Client: My target is a DUF6979 family protein from Erwiniaceae, possibly just one domain of it.

Target sequence: MHKYSKAALITVEACASNLHLNLDDEWDKAIKTLGVSDKSCPKLAFKGLCSEGMVKGINPDRCLFKRESKNKNYAVKAANLLLTGHEADAKTLWGNVIHEKKAHNGQMFIVINLYNAGLLQKSNKSAE

My starting nanobody, numbered sequentially rather than by an antibody scheme: QVQLVESGGGLVQAGGSLRLSCAASGRTSSIKAMGWFRQAPGKEREFVAAINLMIERTYYADSVKGRFTISRDNAKNTVYLQMNSLKPEDTAVYYCAAKEGPIFTSSAEKYDYWGQGTQVTVSS

In silico complex, binder last:
């Protein structure tokens, strides 16, 4: 499994099981345990999904970082494609959300692995 | 569409050890977590141990921590329960359970698939 995707799954498991844990701290602990550097592309894809309420077990209010990012937008678009039945591999999914020549840097692996884990849901942020 | 088969139960003296196995077959790609529950006569089914198959994180009931270990086969979809320092209170039918969601729960009602159970009897 892609290590940053595993970090996302570890972070969701911890935070869904204990509502007092900080999402950012658990992400940082997970990447350290997996021996990987803190890369912004997969991190912002993951946190972007969480901040939109698209990750089961994670309340968007737990997301302290509210900064707009392209990686959040890519992740949200890809998650919505998967949730409406447009299943694809990472390369195809990246092509559907990127409109210029730009290298994929793990964002779609985050989305795909959360989807395959049954952890993606439609955004519920605006319904509250 | 998923079948679970337990094995390894039996009669053992207090202080002894047993290893339970649970083999999953069928559409096993949908299974994200597996665990063990137990039921003594006249009691409700209680949580024993669980493993998140995606990240291999493990969970234990307080009554078995330090004595029981859940693990999985690298070949996939088989989990084990190593039971050490067994007590008469551990006497029960042990059930393997599986669910399609990975997030831990000790609530039996949240598990989608169940085995038929294997008897563990611990004599004093």
């Amino acid at each position: 499994m892609h290590k940053y995707s595993k970090a996302a799954l570890i972070t969701v498991e911890a935070c869904a099981s204990n509502l007092h844990l900080n999402l950012d701290d658990e992400w940082d602990k997970a990447i350290k345990t997996l021996g990987v550097s803190d890369k912004s592309c997969p991190k912002l894809a993951f946190k972007g999904l969480c901040s939109e309420g698209m990750v089961k077990g994670i309340n968007p209010d737990r997301c302290l970082f509210k900064r707009e990012s392209k990686n959040k937008n890519y992740a949200v678009k890809a998650a919505n494609l998967l949730l409406t039945g447009h299943e694809a591999d990472a390369k195809t999914l990246w092509g559907n959300v990127i409109h210029e020549k730009k290298a994929h840097n793990g964002q779609m692996f985050i989305v795909i692995n959360l989807y395959n884990a049954g952890l993606l849901q439609k955004s519920n942020k605006s319904a509250e | 569409q998923v079948q679970l088969v337990e094995s390894g139960g039996g009669l053992v003296q207090a202080g002894g050890s047993l290893r339970l196995s649970c083999a999953a077959s069928g559409r096993t790609s949908s299974i994200k977590a597996m665990g063990w529950f137990r039921q003594a006569p006249g009691k409700e089914r209680e949580f024993v141990a669980a493993i998140n198959l995606m990240i291999e994180r493990t969970y234990y009931a307080d009554s078995v921590k330090g004595r029981f270990t859940i693990s999985r086969d690298n070949a996939k979809n088989t989990v084990y329960l190593q039971m050490n320092s067994l007590k008469p209170e551990d006497t029960a039918v042990y059930y393997c359970a599986a669910k399609e969601g990975p997030i831990f729960t000790s609530s039996a009602e949240k598990y989608d698939y169940w085995g038929q159970g294997t008897q563990v009897t611990v004599s004093s």

Where does it sit?

Consultant: On a largely helical surface that includes the target's K6, L9, I10, E13, A16 and A117, plus loop residues M1 and L119. The nanobody reaches it through K32 in CDR1, N52, M54, I55 and Y59 in CDR2, and P102 and I103 in CDR3. All structures and outcomes here are computed, not measured. Each mutant is compared with the working design, the best so far.

Client: The binder's P102 rests against target A117 and L119. Is the nanobody predicted to be a worse binder after P102F?

Consultant: No, it is predicted to bind far better, and this becomes the working design. Phenylalanine keeps both contacts and also reaches target L9 and E13, probably covering a mostly hydrophobic patch that proline is too small to span. Target E13 also trades its hydrogen bond with binder N52 for a salt bridge with binder R57.

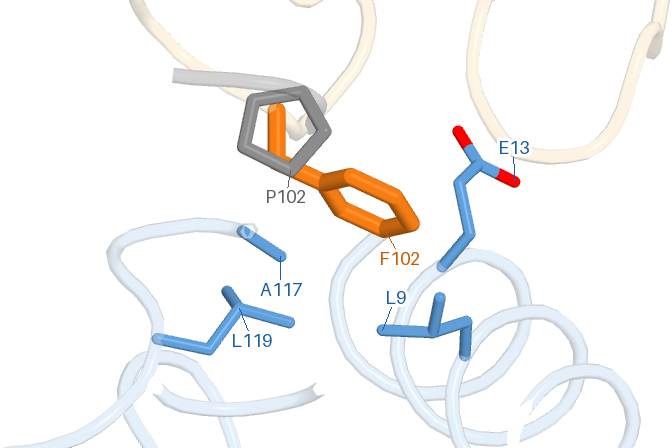
P102F with the old side chain in gray, the new one in orange, and target L9, E13, A117 and L119 in blue. Throughout, dashed lines are the polar contacts of just the one model drawn; the discussion ignores those that don't recur across predictions.

Client: A108, in the binder's CDR3, has no lasting contact with the target. Is A108P something I'd regret ordering?

Consultant: Not really; predicted binding is essentially unchanged. Proline makes no lasting contact either, and the loop seems to tolerate its rigidity. The working design keeps alanine.

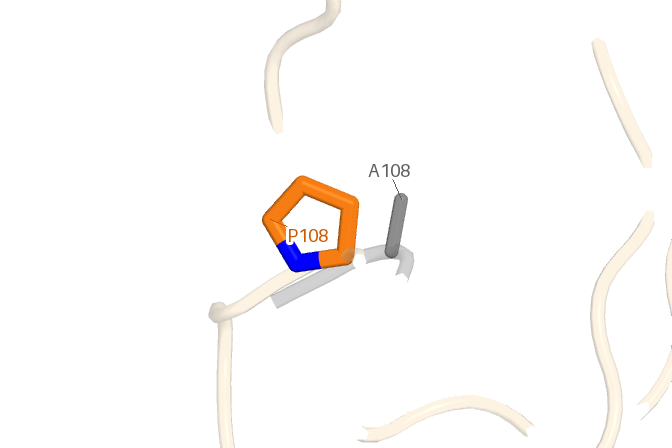
A108P, with no target residue near enough to be drawn.

Client: Binder M54 lies against target M1 and A117. Tell me if M54W compromises binding.

Consultant: No, predicted binding stays about level, so methionine remains. Tryptophan adds contacts with target L9 and N116. Elsewhere, binder R57 loses its salt bridge and leans on target A14, while the backbone of binder F104 hydrogen-bonds to target E13. There appears to be room for a large ring, but no net reward.

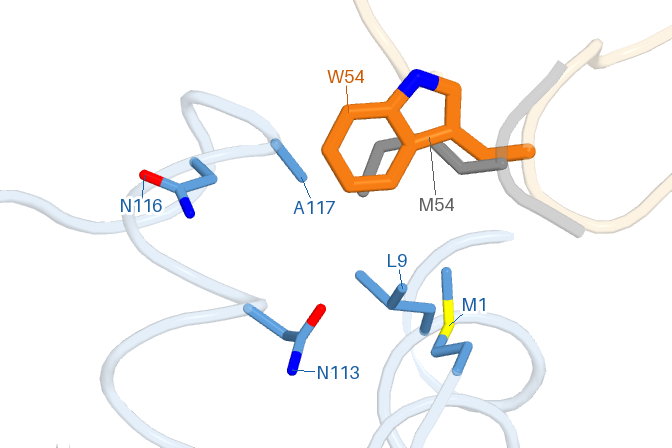
M54W beside target M1, L9, N113, N116 and A117.

Client: Binder I55 nestles among target K6, L9, I10 and E13. Does I55P make a worse binder?

Consultant: Yes, far worse in the prediction, and the mutant cannot be placed reliably on the target. Proline offers less hydrophobic reach and constrains the backbone, either of which could upset CDR2.

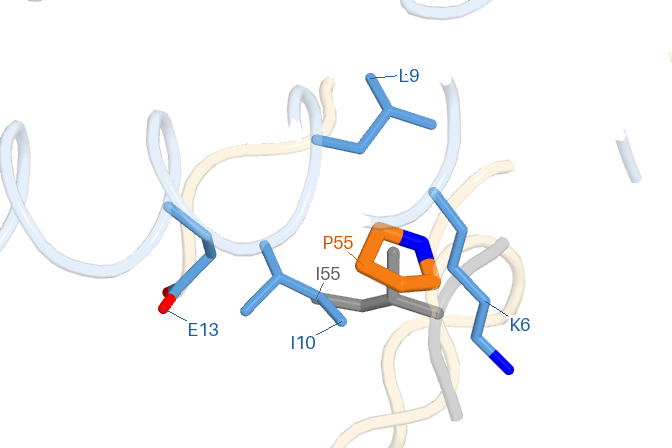
I55P, overlaid on the earlier design's pose, with target K6, L9, I10 and E13.

Client: Back to binder M54, against target M1 and A117. Would I regret ordering M54R?

Consultant: Probably; predicted binding gets worse. Arginine only grazes target M1, K6, N113, N116 and A117, although the binder's F104 backbone gains a hydrogen bond to target E13. A charged tip is likely a poor substitute for methionine on this largely nonpolar spot.

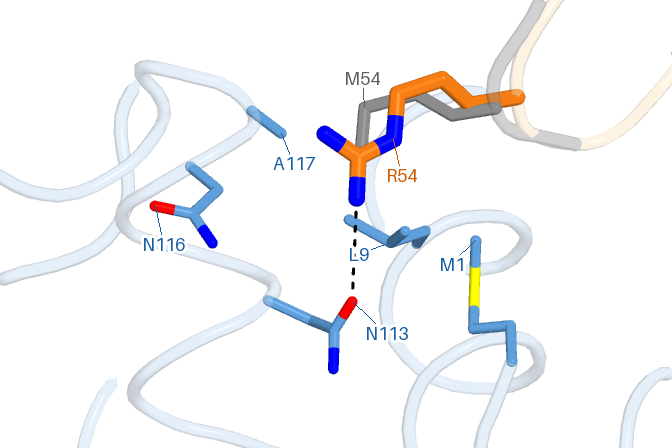
M54R near target M1, L9, N113, N116 and A117.

Client: Binder R57 forms that salt bridge with target E13. Tell me if R57I compromises binding.

Consultant: It doesn't; it strengthens predicted binding and joins P102F in the working design. Isoleucine itself has no steady hold on the target, but binder N52 and the F104 backbone both gain hydrogen bonds to target E13. Removing the bulky arginine may let the loops settle better around that glutamate.

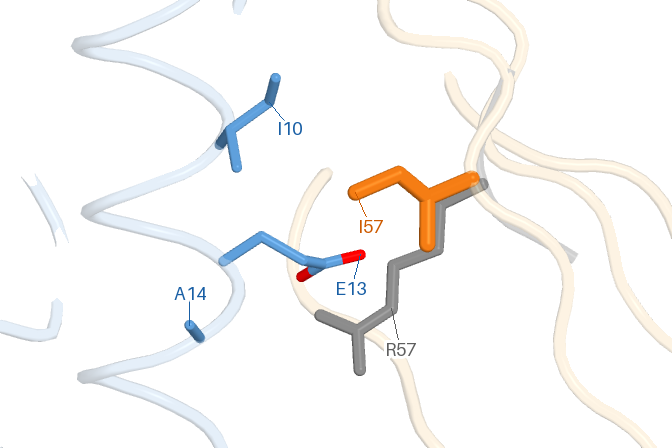
R57I near target I10, E13 and A14.

Client: Binder N52 now hydrogen-bonds to target E13. Is binding worse after N52R?

Consultant: Yes, it is predicted to be much worse, with no trustworthy pose. Arginine could in principle pair with glutamate, but it is far longer than asparagine and may simply not fit here.

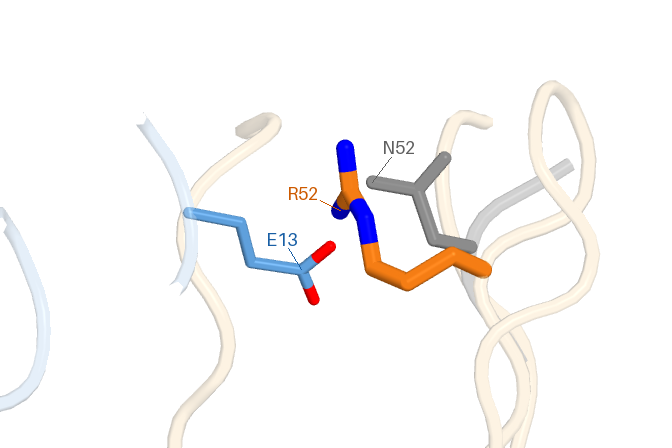
N52R beside target E13.

Client: Binder I103 touches target A16 and L119. Is I103L an order I'd regret?

Consultant: Not really; binding is expected to stay about the same. Leucine touches the same two residues, as suits a hydrophobic side chain of equal size. Binder N52 loses its hydrogen bond to target E13 at no evident cost. Isoleucine stays in the working design.

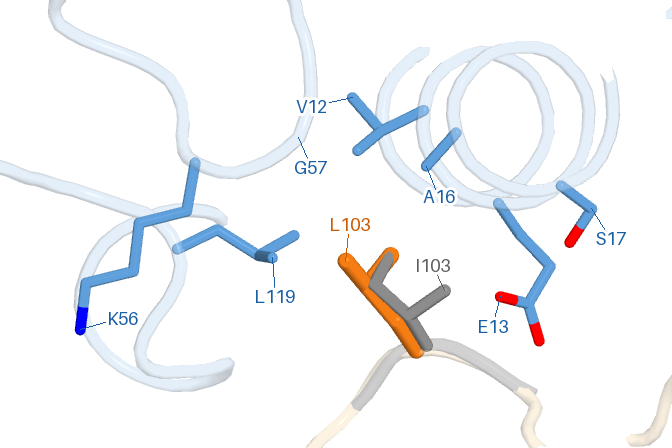
I103L among target residues including V12, A16, K56 and L119.

Client: Binder F102 spans target L9, E13, A117 and L119. Tell me if F102W compromises binding.

Consultant: Yes, predicted binding is severely compromised, and no dependable pose emerges. Tryptophan is aromatic too, but its double ring is probably too large for the space phenylalanine occupies.

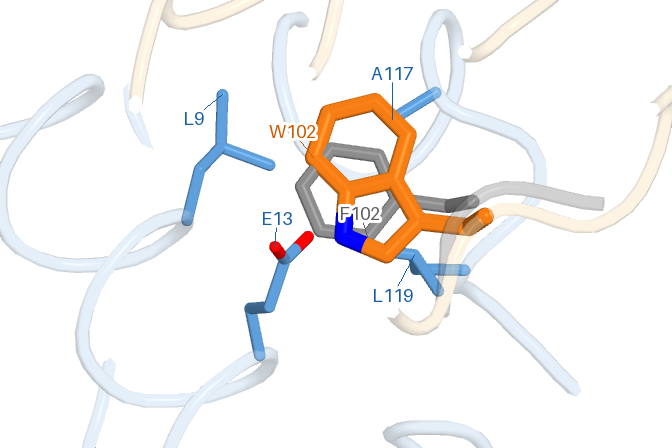
F102W with target L9, E13, A117 and L119.

Client: Binder I55 still contacts target K6, L9, I10 and E13. Is the nanobody a worse binder with I55V?

Consultant: Yes, it is predicted to bind worse. Valine retains only target L9 and I10. Binder I57 comes to rest on target E13, while binder Y59 loses its hydrogen bond to it. Being one carbon shorter seems enough to loosen the fit against this helix.

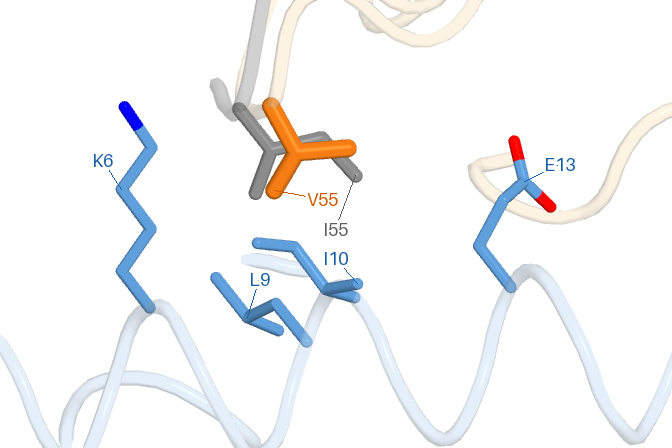
I55V facing target K6, L9, I10 and E13.

Client: Returning to binder I103, on target A16 and L119, would I regret I103F?

Consultant: No, it improves predicted binding and enters the working design alongside P102F and R57I. The ring keeps both contacts and extends to target V12 and K56, while binder M54 picks up target L9. Binder I55 loses target K6, and binder N52 and F104 lose their hydrogen bonds to target E13. The broader hydrophobic coverage apparently outweighs those losses.

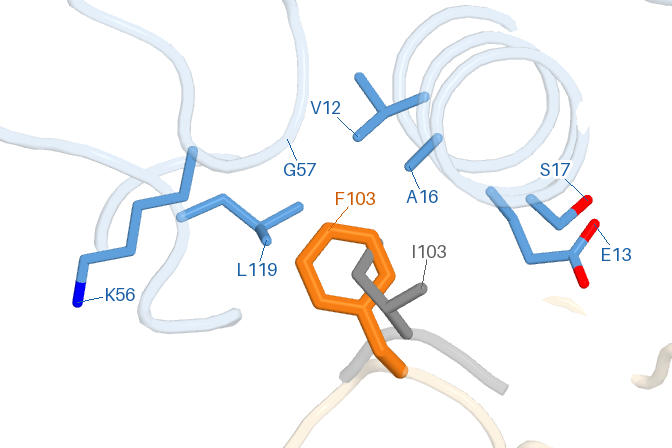
I103F among target residues including V12, A16, K56 and L119.

Client: Binder M54 now sits on target M1, L9 and A117. Tell me if M54I compromises binding.

Consultant: Yes, modelled binding weakens. Isoleucine only brushes target M1 and L9 and loses A117. It is hydrophobic, but it branches next to the backbone, which may keep it from reaching where methionine does.

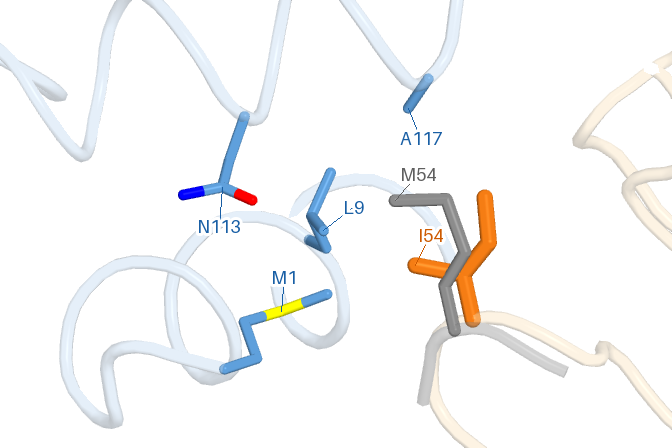
M54I near target M1, L9, N113 and A117.

Client: Binder I57 is only in glancing contact with target I10 and E13. Does I57K leave me with a worse binder?

Consultant: No, it is predicted to bind about the same, so isoleucine stays. Lysine lies against target E13 and forms a salt bridge with it. The cost of stripping water from both charges may cancel the gain. This also suggests that arginine's drawback here is something other than positive charge alone.

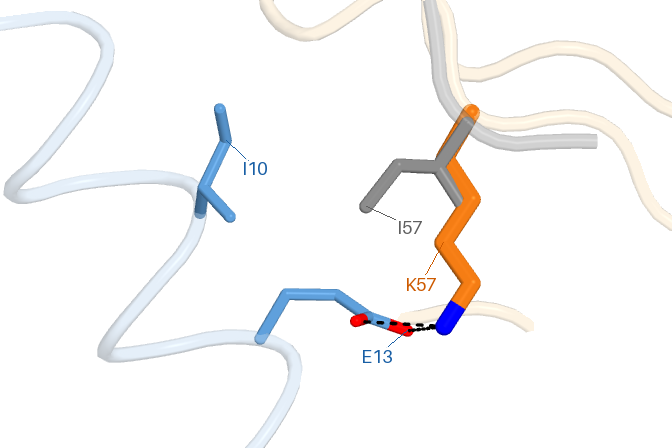
I57K beside target I10 and E13.

Client: With binder M54 still on target M1, L9 and A117, is M54L something I'd regret?

Consultant: Not really; predicted binding hardly moves, and methionine is retained. Leucine preserves all three contacts. It branches one carbon farther out than isoleucine, which supports the idea that shape matters here as well as hydrophobicity.

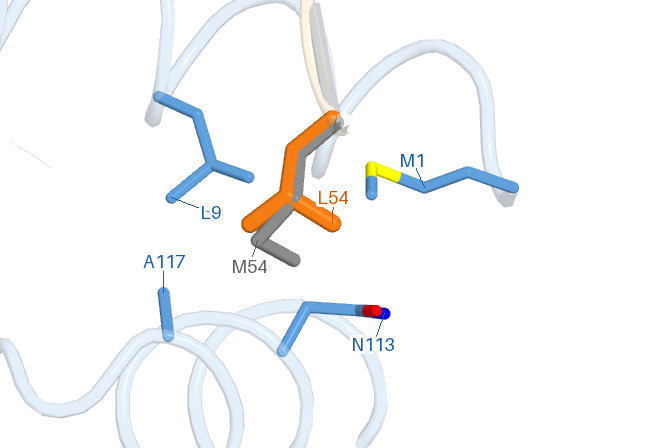
M54L near target M1, L9, N113 and A117.

Client: Binder I55 currently meets target L9, I10 and E13. Tell me if I55W compromises binding.

Consultant: Yes, heavily, according to the prediction, and the mutant has no convincing placement. Tryptophan is likely too bulky against the helix. Together with valine and proline, it points to a position with narrow demands on size and shape.

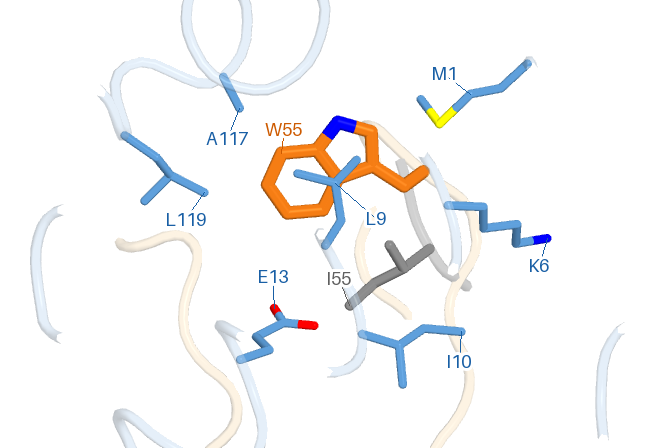
I55W amid target residues including K6, L9, I10 and E13.

Client: Binder F103 covers target V12, A16, K56 and L119. Is binding worse after F103H?

Consultant: Yes, the predicted drop is large. Histidine keeps target V12 and L119 but loses A16 and K56, and binder M54 lets go of target L9. New hydrogen bonds from the histidine and the binder's F104 backbone to target E13 don't compensate, nor does binder I57 settling on target I10. A smaller, polar ring probably suits this hydrophobic patch poorly.

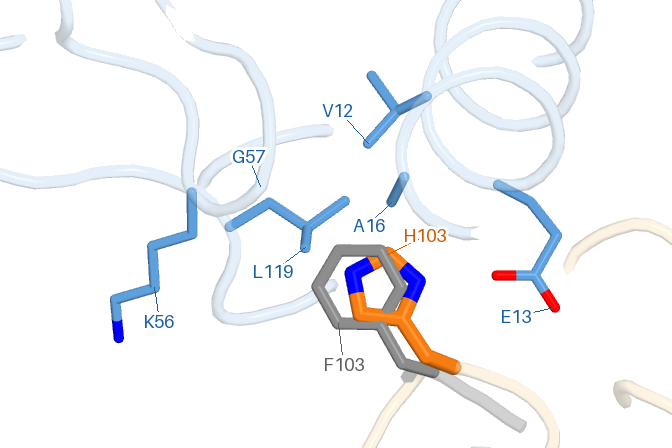
F103H among target residues including V12, E13, A16 and L119.

Client: Binder F102 remains on target L9, E13, A117 and L119. Would I regret ordering F102I?

Consultant: Probably; predicted binding gets far worse. Isoleucine holds only target L119. Binder N52 regains its hydrogen bond to target E13, and binder I55 its contact with target K6, but hydrophobicity without the ring's reach seems insufficient.

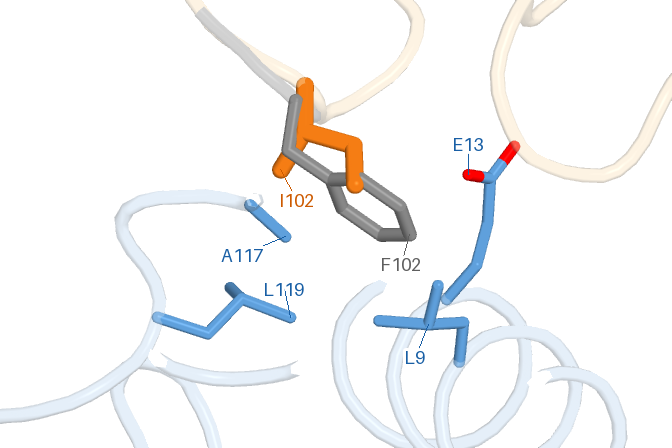
F102I with target L9, E13, A117 and L119.

Client: For that same F102, with its four target neighbors, tell me if F102T compromises binding.

Consultant: Yes, predicted binding falls sharply. Threonine also touches only target L119, and binder M54 loses target M1 and L9. Binder N52 bonds to target E13 and binder I57 meets target I10, yet a small polar side chain likely leaves too much of the patch uncovered.

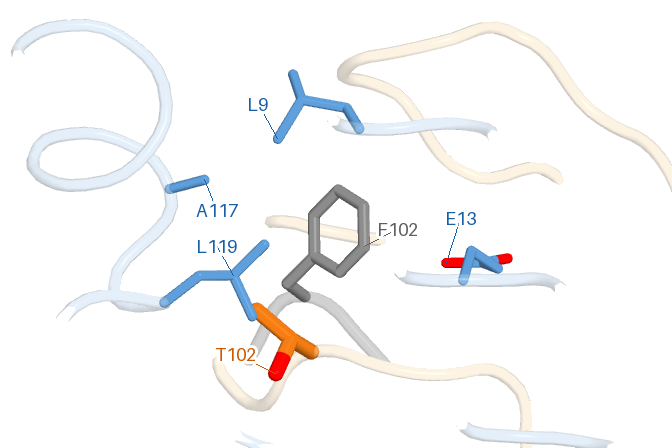
F102T with target L9, E13, A117 and L119.

Client: Which design comes out best overall?

Consultant: The one carrying P102F, R57I and I103F. It has a confidently modelled interface and is predicted to bind far better than the starting nanobody.

Its sequence: QVQLVESGGGLVQAGGSLRLSCAASGRTSSIKAMGWFRQAPGKEREFVAAINLMIEITYYADSVKGRFTISRDNAKNTVYLQMNSLKPEDTAVYYCAAKEGFFFTSSAEKYDYWGQGTQVTVSS

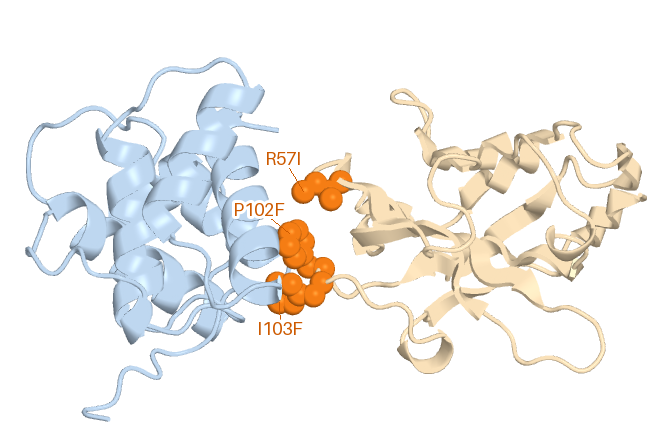
The whole final complex, with the target in pale blue, the binder in pale orange and the side chains changed from the start as orange spheres.

Client: So what does this target want from a binder?

Consultant: The predictions favor well-fitted hydrophobic packing, led by two CDR3 phenylalanines. Binder F102 covers target L9, E13, A117 and L119, and both smaller and larger replacements do far worse. Binder F103 covers target V12, A16, K56 and L119, outdoing isoleucine and especially histidine.

In CDR2, they favor isoleucine at 55, against target L9, I10 and E13. Position 54, facing target M1, L9 and A117, accepts methionine, leucine or tryptophan, but not isoleucine or arginine. Position 57 does about equally well with isoleucine or lysine.

Polar contacts complete the modelled interface, though their importance is untested: binder K32 bonds to the backbone of target N116, binder E56 pairs with target K6, and binder Y59 bonds to target E13. The predictions argue against arginine at binder 52 or 57, proline or tryptophan at 55, and giving up hydrophobic fit for extra bonds to target E13.